Binder design against a Sneathiella DUF2147 domain

The chemical problem at this site was its mixed character. The target, a DUF2147 domain-containing protein from Sneathiella, presented nonpolar side chains on its strands, bordered by loops carrying aspartates, histidines and asparagine. A binder had to cover the greasy surface while satisfying the polar groups around it.

Target sequence: MRMMAIAAFTLLMMTGTALADKWTGLYQNVDHLDGAIGTLSVVKLEDGSYRIVVTTDALNHCPGGGPGIVTATGREEGDRLIRENVKYKCGDGPFQEGKGGAYMLDTNGVLSTETIFGHTVYFHRVHP

Starting minibinder, 63 residues: MKISMAELKKMFRQFFKKPLDEITPEEIKEFKKLVKERAGDGDDADELVDKVYLYIASRDFLN

A model of the two together, with the target as the first chain:
């Protein structure tokens, strides 16, 4: 299963036209205090929805701010990418329900989203 | 005795085991006492804790 999923993802990225989509890419946020990294992957799927995965060494919702994974589906709505069906897991623990939201992307390739605290989180495109 | 913001973030994460929006003012006061004990006379523990709280909130990837 993993090899087939990896191969399918690689082939889709290599065919080119899916990569013309403005959202698809790899984005990164780096904590300037300790170097902790959040990596956000966005891939457009054949049905027009998006797969969104965040991996990080320091997920705030995890006990002690430990490593975590966030998964979601994305739906394009105007200038926003709506994230839905959000799940997260901490370490080797089970996936738990997360909150939805939306991403915006500026002309410089900076992806942004607002927190429930009113702050803006930025991820900078690192690929393509 | 000087506590860096990176060390304070680590202390914060070790002390709080729940989502940021579930942390009560009383629990923040308890954490501030701990920081004061570790910081000594050189730092304003209340101000440092407020800063690290806002910094952590500004990096909440789940929202």
């Amino acid at each position: 299963m993993r090899m087939m999923a990896i191969a399918a993802f690689t082939l889709l990225m290599m065919t080119g036209t899916a990569l013309a989509d403005k959202w698809t890419g790899l984005y990164q946020n780096v904590d300037h205090l300790d170097g902790a990294i959040g990596t956000l992957s966005v891939v457009k799927l054949e049905d027009g929805s998006y797969r969104i995965v965040v991996t990080t060494d320091a997920l705030n919702h995890c006990p002690g701010g430990g490593p975590g994974i966030v998964t979601a589906t994305g739906r394009e709505e105007g200038d926003r990418l709506i994230r839905e069906n959000v799940k997260y897991k901490c370490g080797d623990g089970p996936f738990q329900e997360g909150k939805g939201g939306a991403y915006m992307l500026d002309t410089n390739g900076v992806l942004s989203t607002e927190t429930i605290f009113g702050h803006t989180v930025y991820f900078h495109r690192v690929h393509p | 005795m000087k506590i860096s913001m990176a060390e304070l973030k680590k202390m914060f994460r070790q002390f709080f085991k729940k989502p940021l929006d579930e942390i009560t003012p009383e629990e923040i006061k308890e954490f501030k006492k701990l920081v004061k004990e570790r910081a000594g006379d050189g730092d304003d523990a209340d101000e440092l804790v407020d800063k690290v709280y806002l910094y952590i909130a500004s990096r909440d990837f789940l929202n």

Every structure described here, and every gain, loss or lack of change, was estimated by computation and not measured. Each mutant was built on and compared with the baseline, the best design up to that point. Changes always refer to binder residues.

M5->F weakened the modelled interaction. In the first helix, the methionine had rested against target L33. A rigid ring may fit there less easily than a flexible chain, but the mutant had no reliable pose to confirm this.

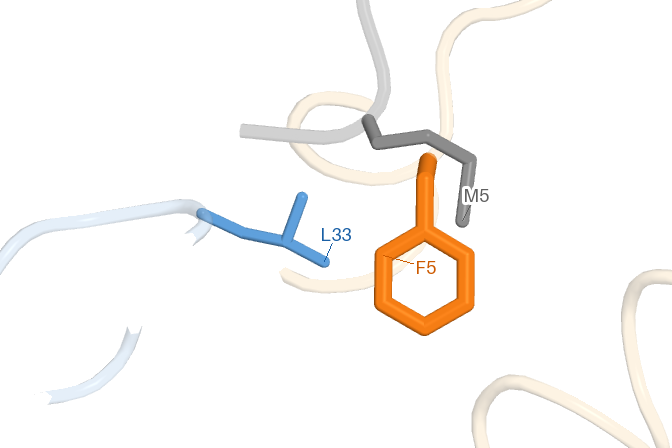
M5->F beside target L33, with the old side chain gray, the new one orange and target residues blue. The close-ups each come from a single predicted structure, whose polar contacts are dashed; the text counts only contacts that most of the models share.

D21->W + D60->R + N63->M was predicted to destabilize the complex. These loop changes removed the D21 salt bridge to target K99 and the D60 hydrogen bond to target H61, and altered the residue lying against target I116. The mutant's placement was uncertain, and no single change could be blamed.

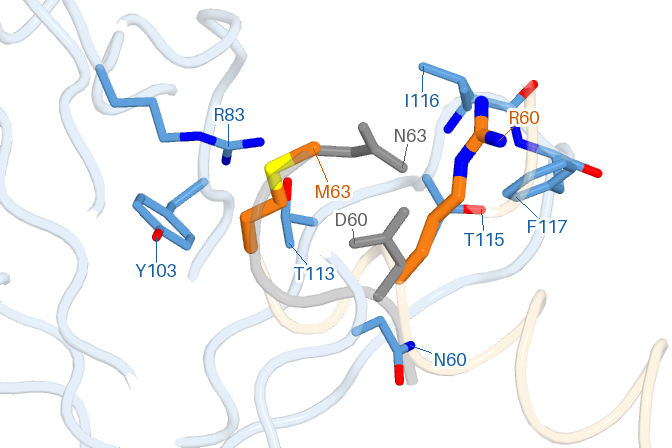
N63->M and D60->R, laid onto the baseline pose, near target R83, T115, I116 and F117.

For M5->L + A57->F + N63->T, the predicted effect was negative. The original residues had touched target L33, F117 and I116, respectively. Fitting a ring into an alanine's space in the third helix might have been difficult, though without a dependable pose the cause stayed open.

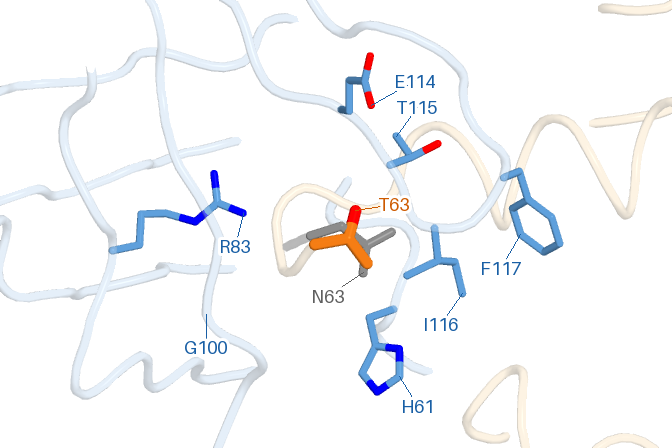
N63->T among target H61, T115, I116 and F117.

K9->P + L20->F + R59->F was expected to reduce affinity, and gave no trustworthy binding mode. K9 had formed salt bridges with target D31 and D34, R59 had bonded to target D31 and N29, and L20 had lain against target F117. Removing both positive charges from this acidic patch could have been costly, as could placing proline in the first helix.

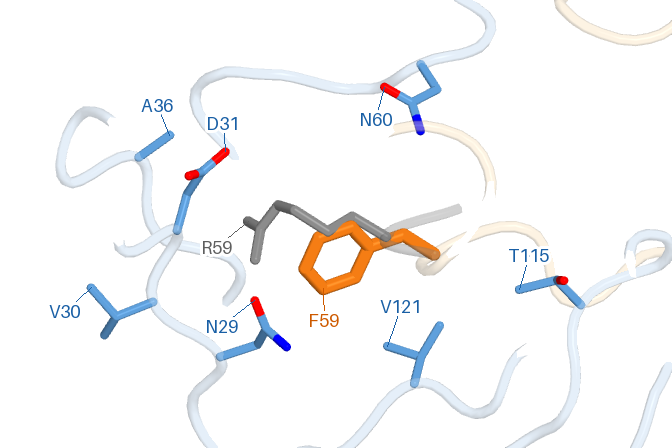
R59->F, laid onto the baseline pose, near target N29, D31 and A36.

With K9->R alone, the modelled interaction got weaker, and the binder could not be placed with confidence. Arginine kept the positive charge, so the pairing with target D31 and D34 may also depend on lysine's length and compact tip.

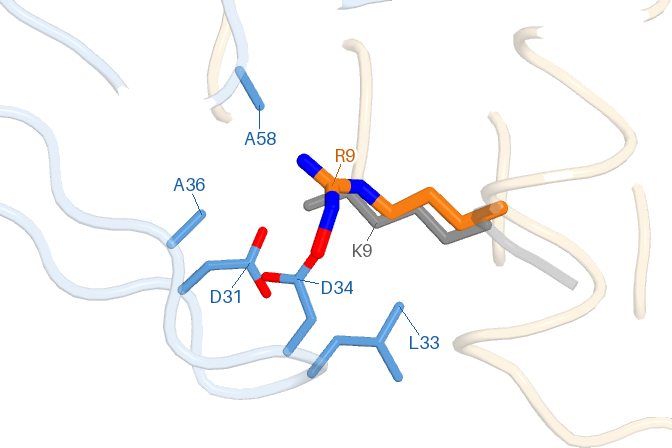
K9->R near target D31, L33 and D34.

L20->V + A57->L + S58->A was predicted to stabilize the complex and became the baseline. Loop residue 20 moved from target F117 to target N60, packing against it and making a backbone-to-backbone hydrogen bond. In the third helix, L57 and A58 kept their predecessors' contacts with target F117 and H119. Elsewhere, binder R59 gained a hydrogen bond to the backbone of target A36, and the backbones of binder F61 and L62 bonded to target R83. This suggested better seating of the binder's tail, although the credit could not be divided among the changes.

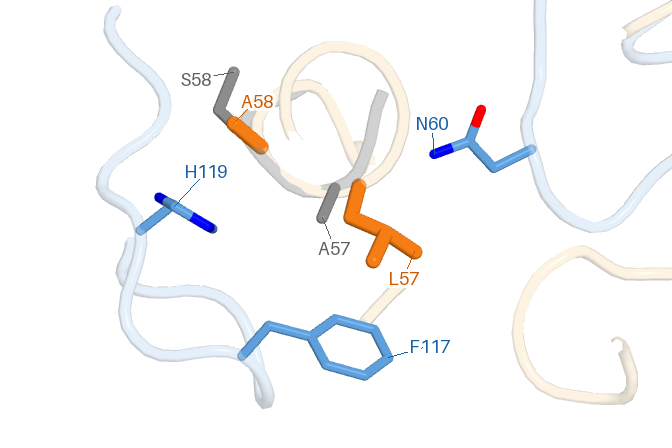
S58->A and A57->L beside target N60, F117 and H119.

L62->Y had a negative predicted effect. This tail leucine had nestled against target H61, V70 and Y88. Tyrosine may have been too bulky or polar for that space, a tentative reading because its pose was unreliable.

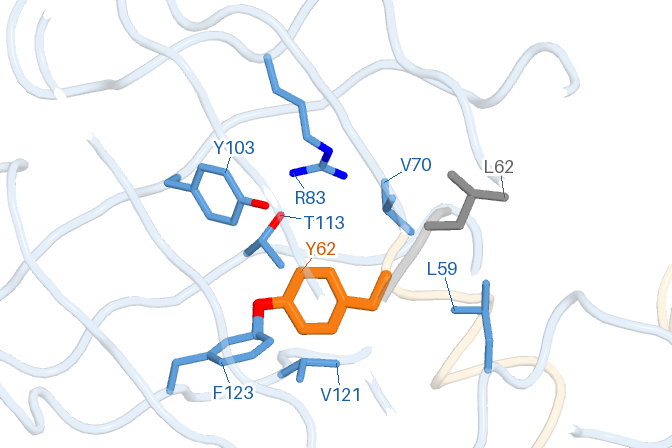
L62->Y near target L59, V70, R83 and Y103.

K9->S was expected to reduce affinity greatly, and left the binding mode unresolved. Short, neutral serine could not replace the salt bridges to target D31 and D34. Together with the arginine result, this suggested that both charge and shape mattered here.

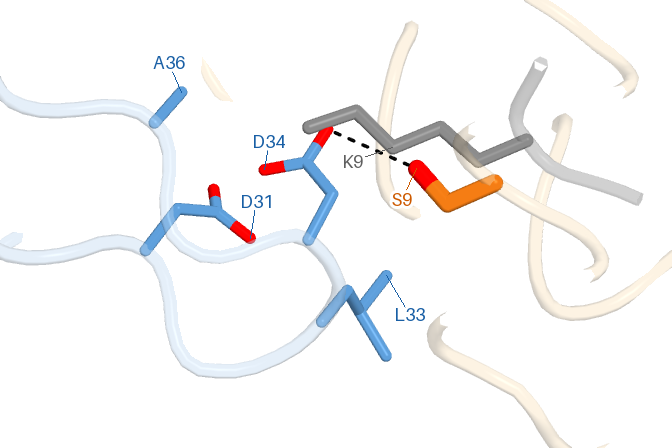
K9->S near target D31, L33 and D34.

L54->E strengthened the modelled interaction and was carried forward. The leucine, in the third helix, had only grazed target H119, whereas glutamate made a hydrogen bond to it. A carboxylate is a good acceptor for a histidine NH, which plausibly explains the gain.

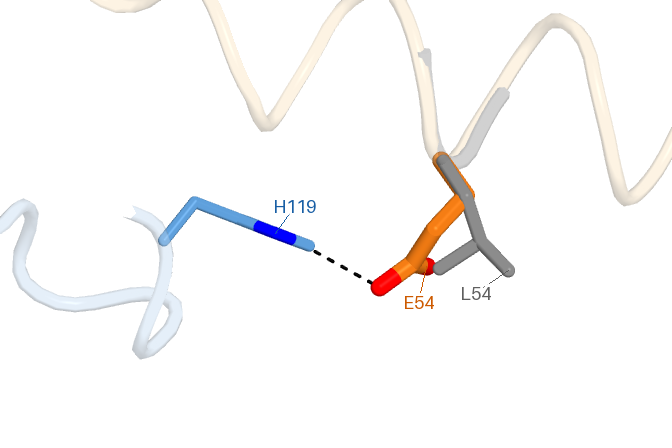
L54->E beside target H119.

N63->L was predicted to destabilize the complex. In the current baseline, this terminal asparagine hydrogen-bonded to target H61 and packed against target I116, with which it also shared a backbone bond. Leucine lay against target R83 and T115 instead. Nonpolar contact apparently did not repay the lost hydrogen bonds.

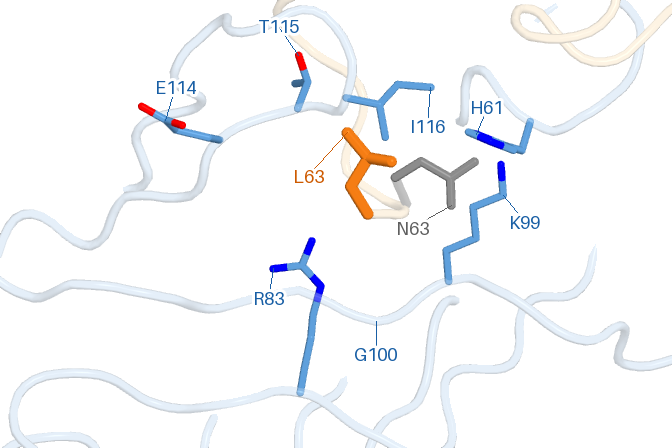
N63->L among target H61, R83, T115 and I116.

V20->S + L57->A + R59->Y made the modelled interaction much weaker, with no credible pose. The changes trimmed the side chains touching target N60 and F117 and removed the arginine bonded to target N29, D31 and A36. Any of these could have contributed.

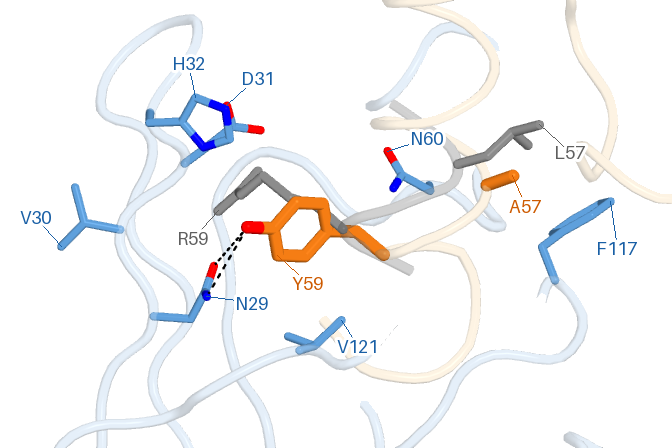
R59->Y and L57->A near target N29, D31, N60 and F117.

The predicted effect of D60->Y was strongly negative. By now this tail aspartate simply rested on target T115. Tyrosine packed against target H61 and F117, and its backbone bonded to that histidine. However, binder P19 and L62 both lost contact with target H61, and binder R59 lost its bond to target A36. The large ring seems to have made its contacts at its neighbors' expense.

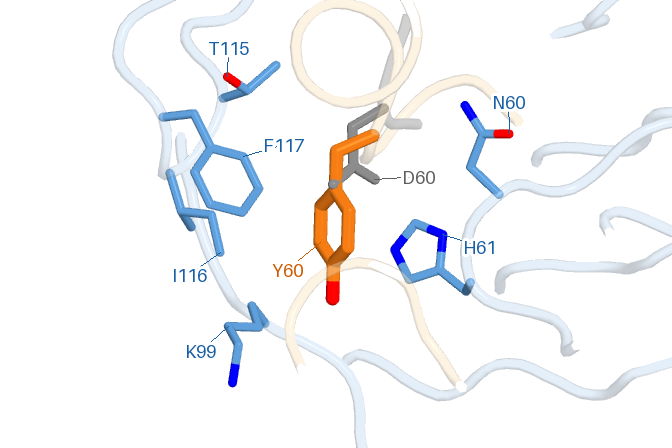
D60->Y among target H61, T115, I116 and F117.

R59->Q left predicted affinity about the same, and the baseline kept arginine. Glutamine, at the start of the tail, preserved the hydrogen bond to target N29 but gave up the salt bridge to target D31 and the bond to the target A36 backbone. Positive charge therefore appeared dispensable here, provided a polar group could still reach target N29.

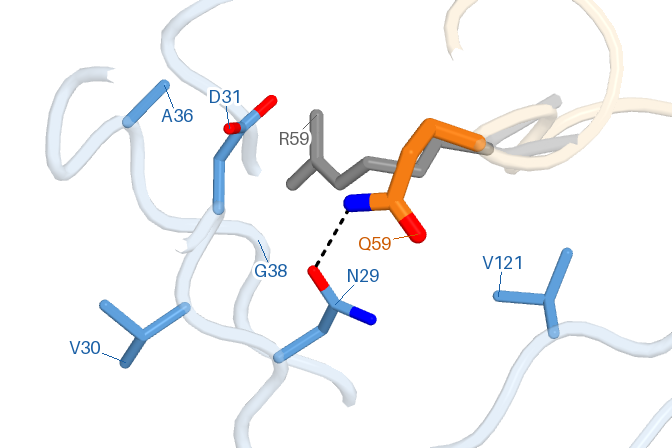
R59->Q near target N29, D31 and A36.

Q14->A + K29->E + R59->N weakened the modelled interaction. Binder positions 14 and 29, in the first and second helices, had no lasting target contact before or after. N59 only brushed target N29, D31, N60 and V121, without the hydrogen bond glutamine had kept. Asparagine may simply have been too short, though indirect effects of the other changes could not be excluded.

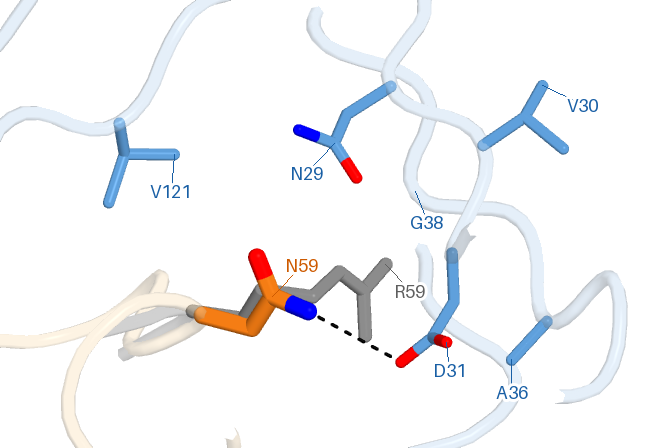
R59->N near target N29, D31 and V121.

F61->Y was essentially neutral for the modelled complex and was not kept. Either ring at this tail position covered target N29, G38, V54, T56, V121 and F123. Tyrosine also touched target L59 and hydrogen-bonded to target N29 and the target G38 backbone. Those bonds may have just offset the cost of taking its hydroxyl out of water.

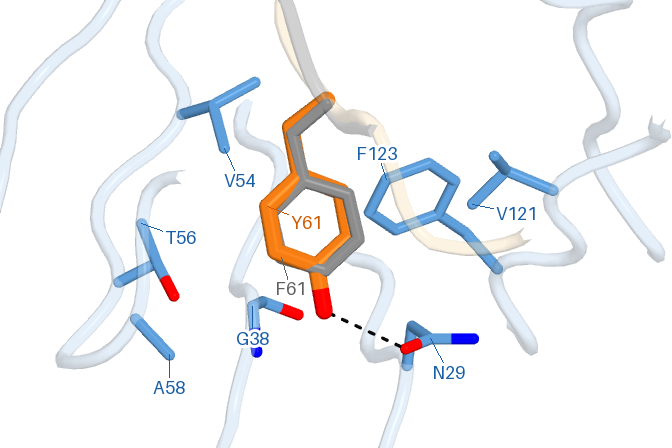
F61->Y among target N29, G38, V54, T56, V121 and F123.

R59->F, this time alone, was predicted to destabilize the complex severely, and its pose was doubtful. Phenylalanine offered no polar group for target N29, D31 or the A36 backbone. Since glutamine had been tolerated, lost hydrogen bonding or the ring's shape was a likelier cause than lost charge.

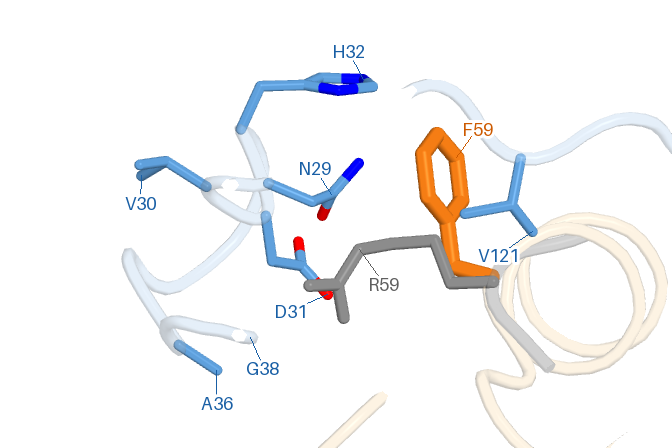
R59->F near target N29, D31 and A36.

R13->T + L57->H + N63->E was expected to reduce affinity sharply. R13, in the first helix, had bonded to target N60 and lain along target G64 and G65, a reach threonine lacks. The other changes put a polar ring where leucine had met target F117 and a charge where asparagine had bonded to target H61. No convincing pose emerged, and the effects could not be separated.

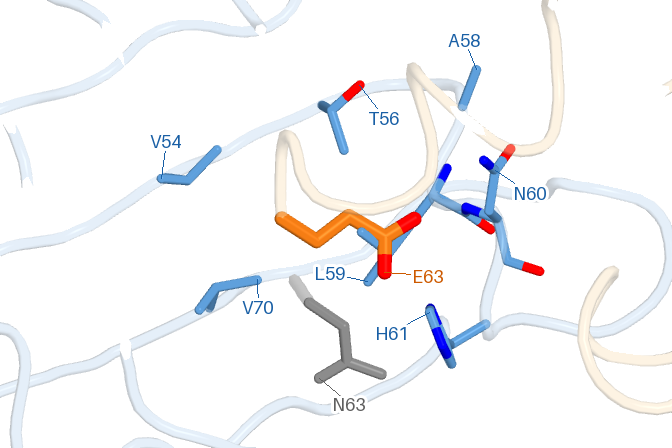
N63->E, laid onto the baseline pose, near target T56, L59, N60 and H61.

D21->P was expected to enhance affinity and became the baseline. This loop aspartate no longer paired with target K99 and made only glancing contact with target H61 and F117. Proline packed against target H61, binder P19 gained contact with target C62 and P63, and binder K17 formed a backbone-to-backbone bond with target G64. Contacts from binder R13 to target G64 and from binder D60 to target T115 were lost. Proline may have stiffened the loop in a shape complementary to the target's.

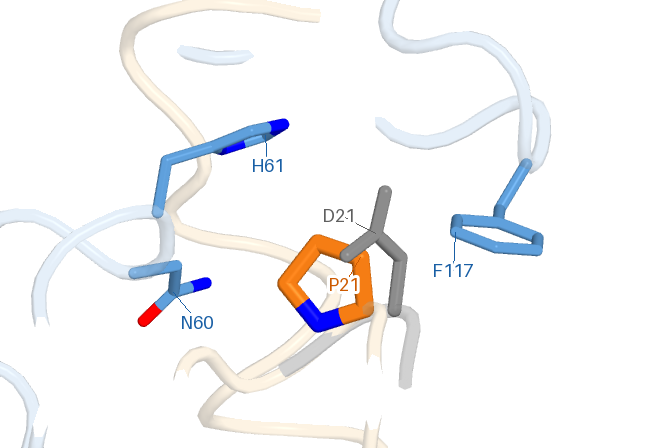
D21->P near target N60, H61 and F117.

The best design overall carried L20->V + D21->P + L54->E + A57->L + S58->A. Its modelled interaction was far stronger than that of the start, and its interface was predicted with confidence.

Final sequence: MKISMAELKKMFRQFFKKPVPEITPEEIKEFKKLVKERAGDGDDADELVDKVYEYILARDFLN

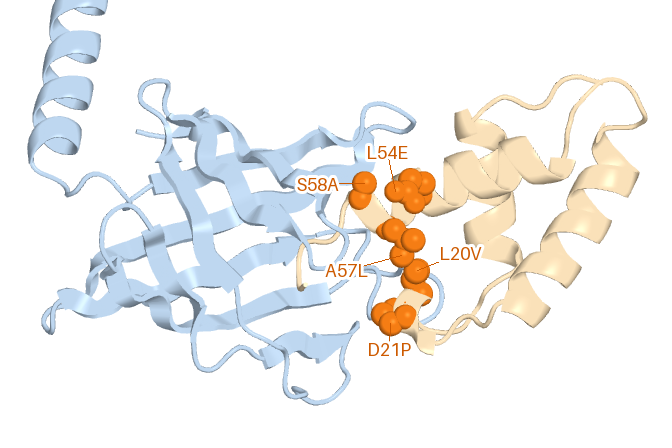
The whole final complex, with the target pale blue, the binder pale orange and side chains differing from the start as orange spheres.

On the target's strands, the predictions favored phenylalanine or tyrosine at binder position 61 over target V54, V121 and F123, with leucine at 62 against target V70 and Y88. At the polar rim, they favored lysine at 9 for target D31 and D34, arginine or glutamine at 59 for target N29, glutamate at 54 for target H119, and asparagine at 63 for target H61. Binder Y55 also hydrogen-bonded to target D31 but was never varied. Along the target loop from N60 to G65, they favored proline at 21 within a binder loop making backbone hydrogen bonds, with V20, L57 and A58 supported only as a group. They argued against the aromatic rings tried at 5, 59, 60 and 62, against arginine or serine at 9, and against trading the hydrogen bonds at 63 for nonpolar contact.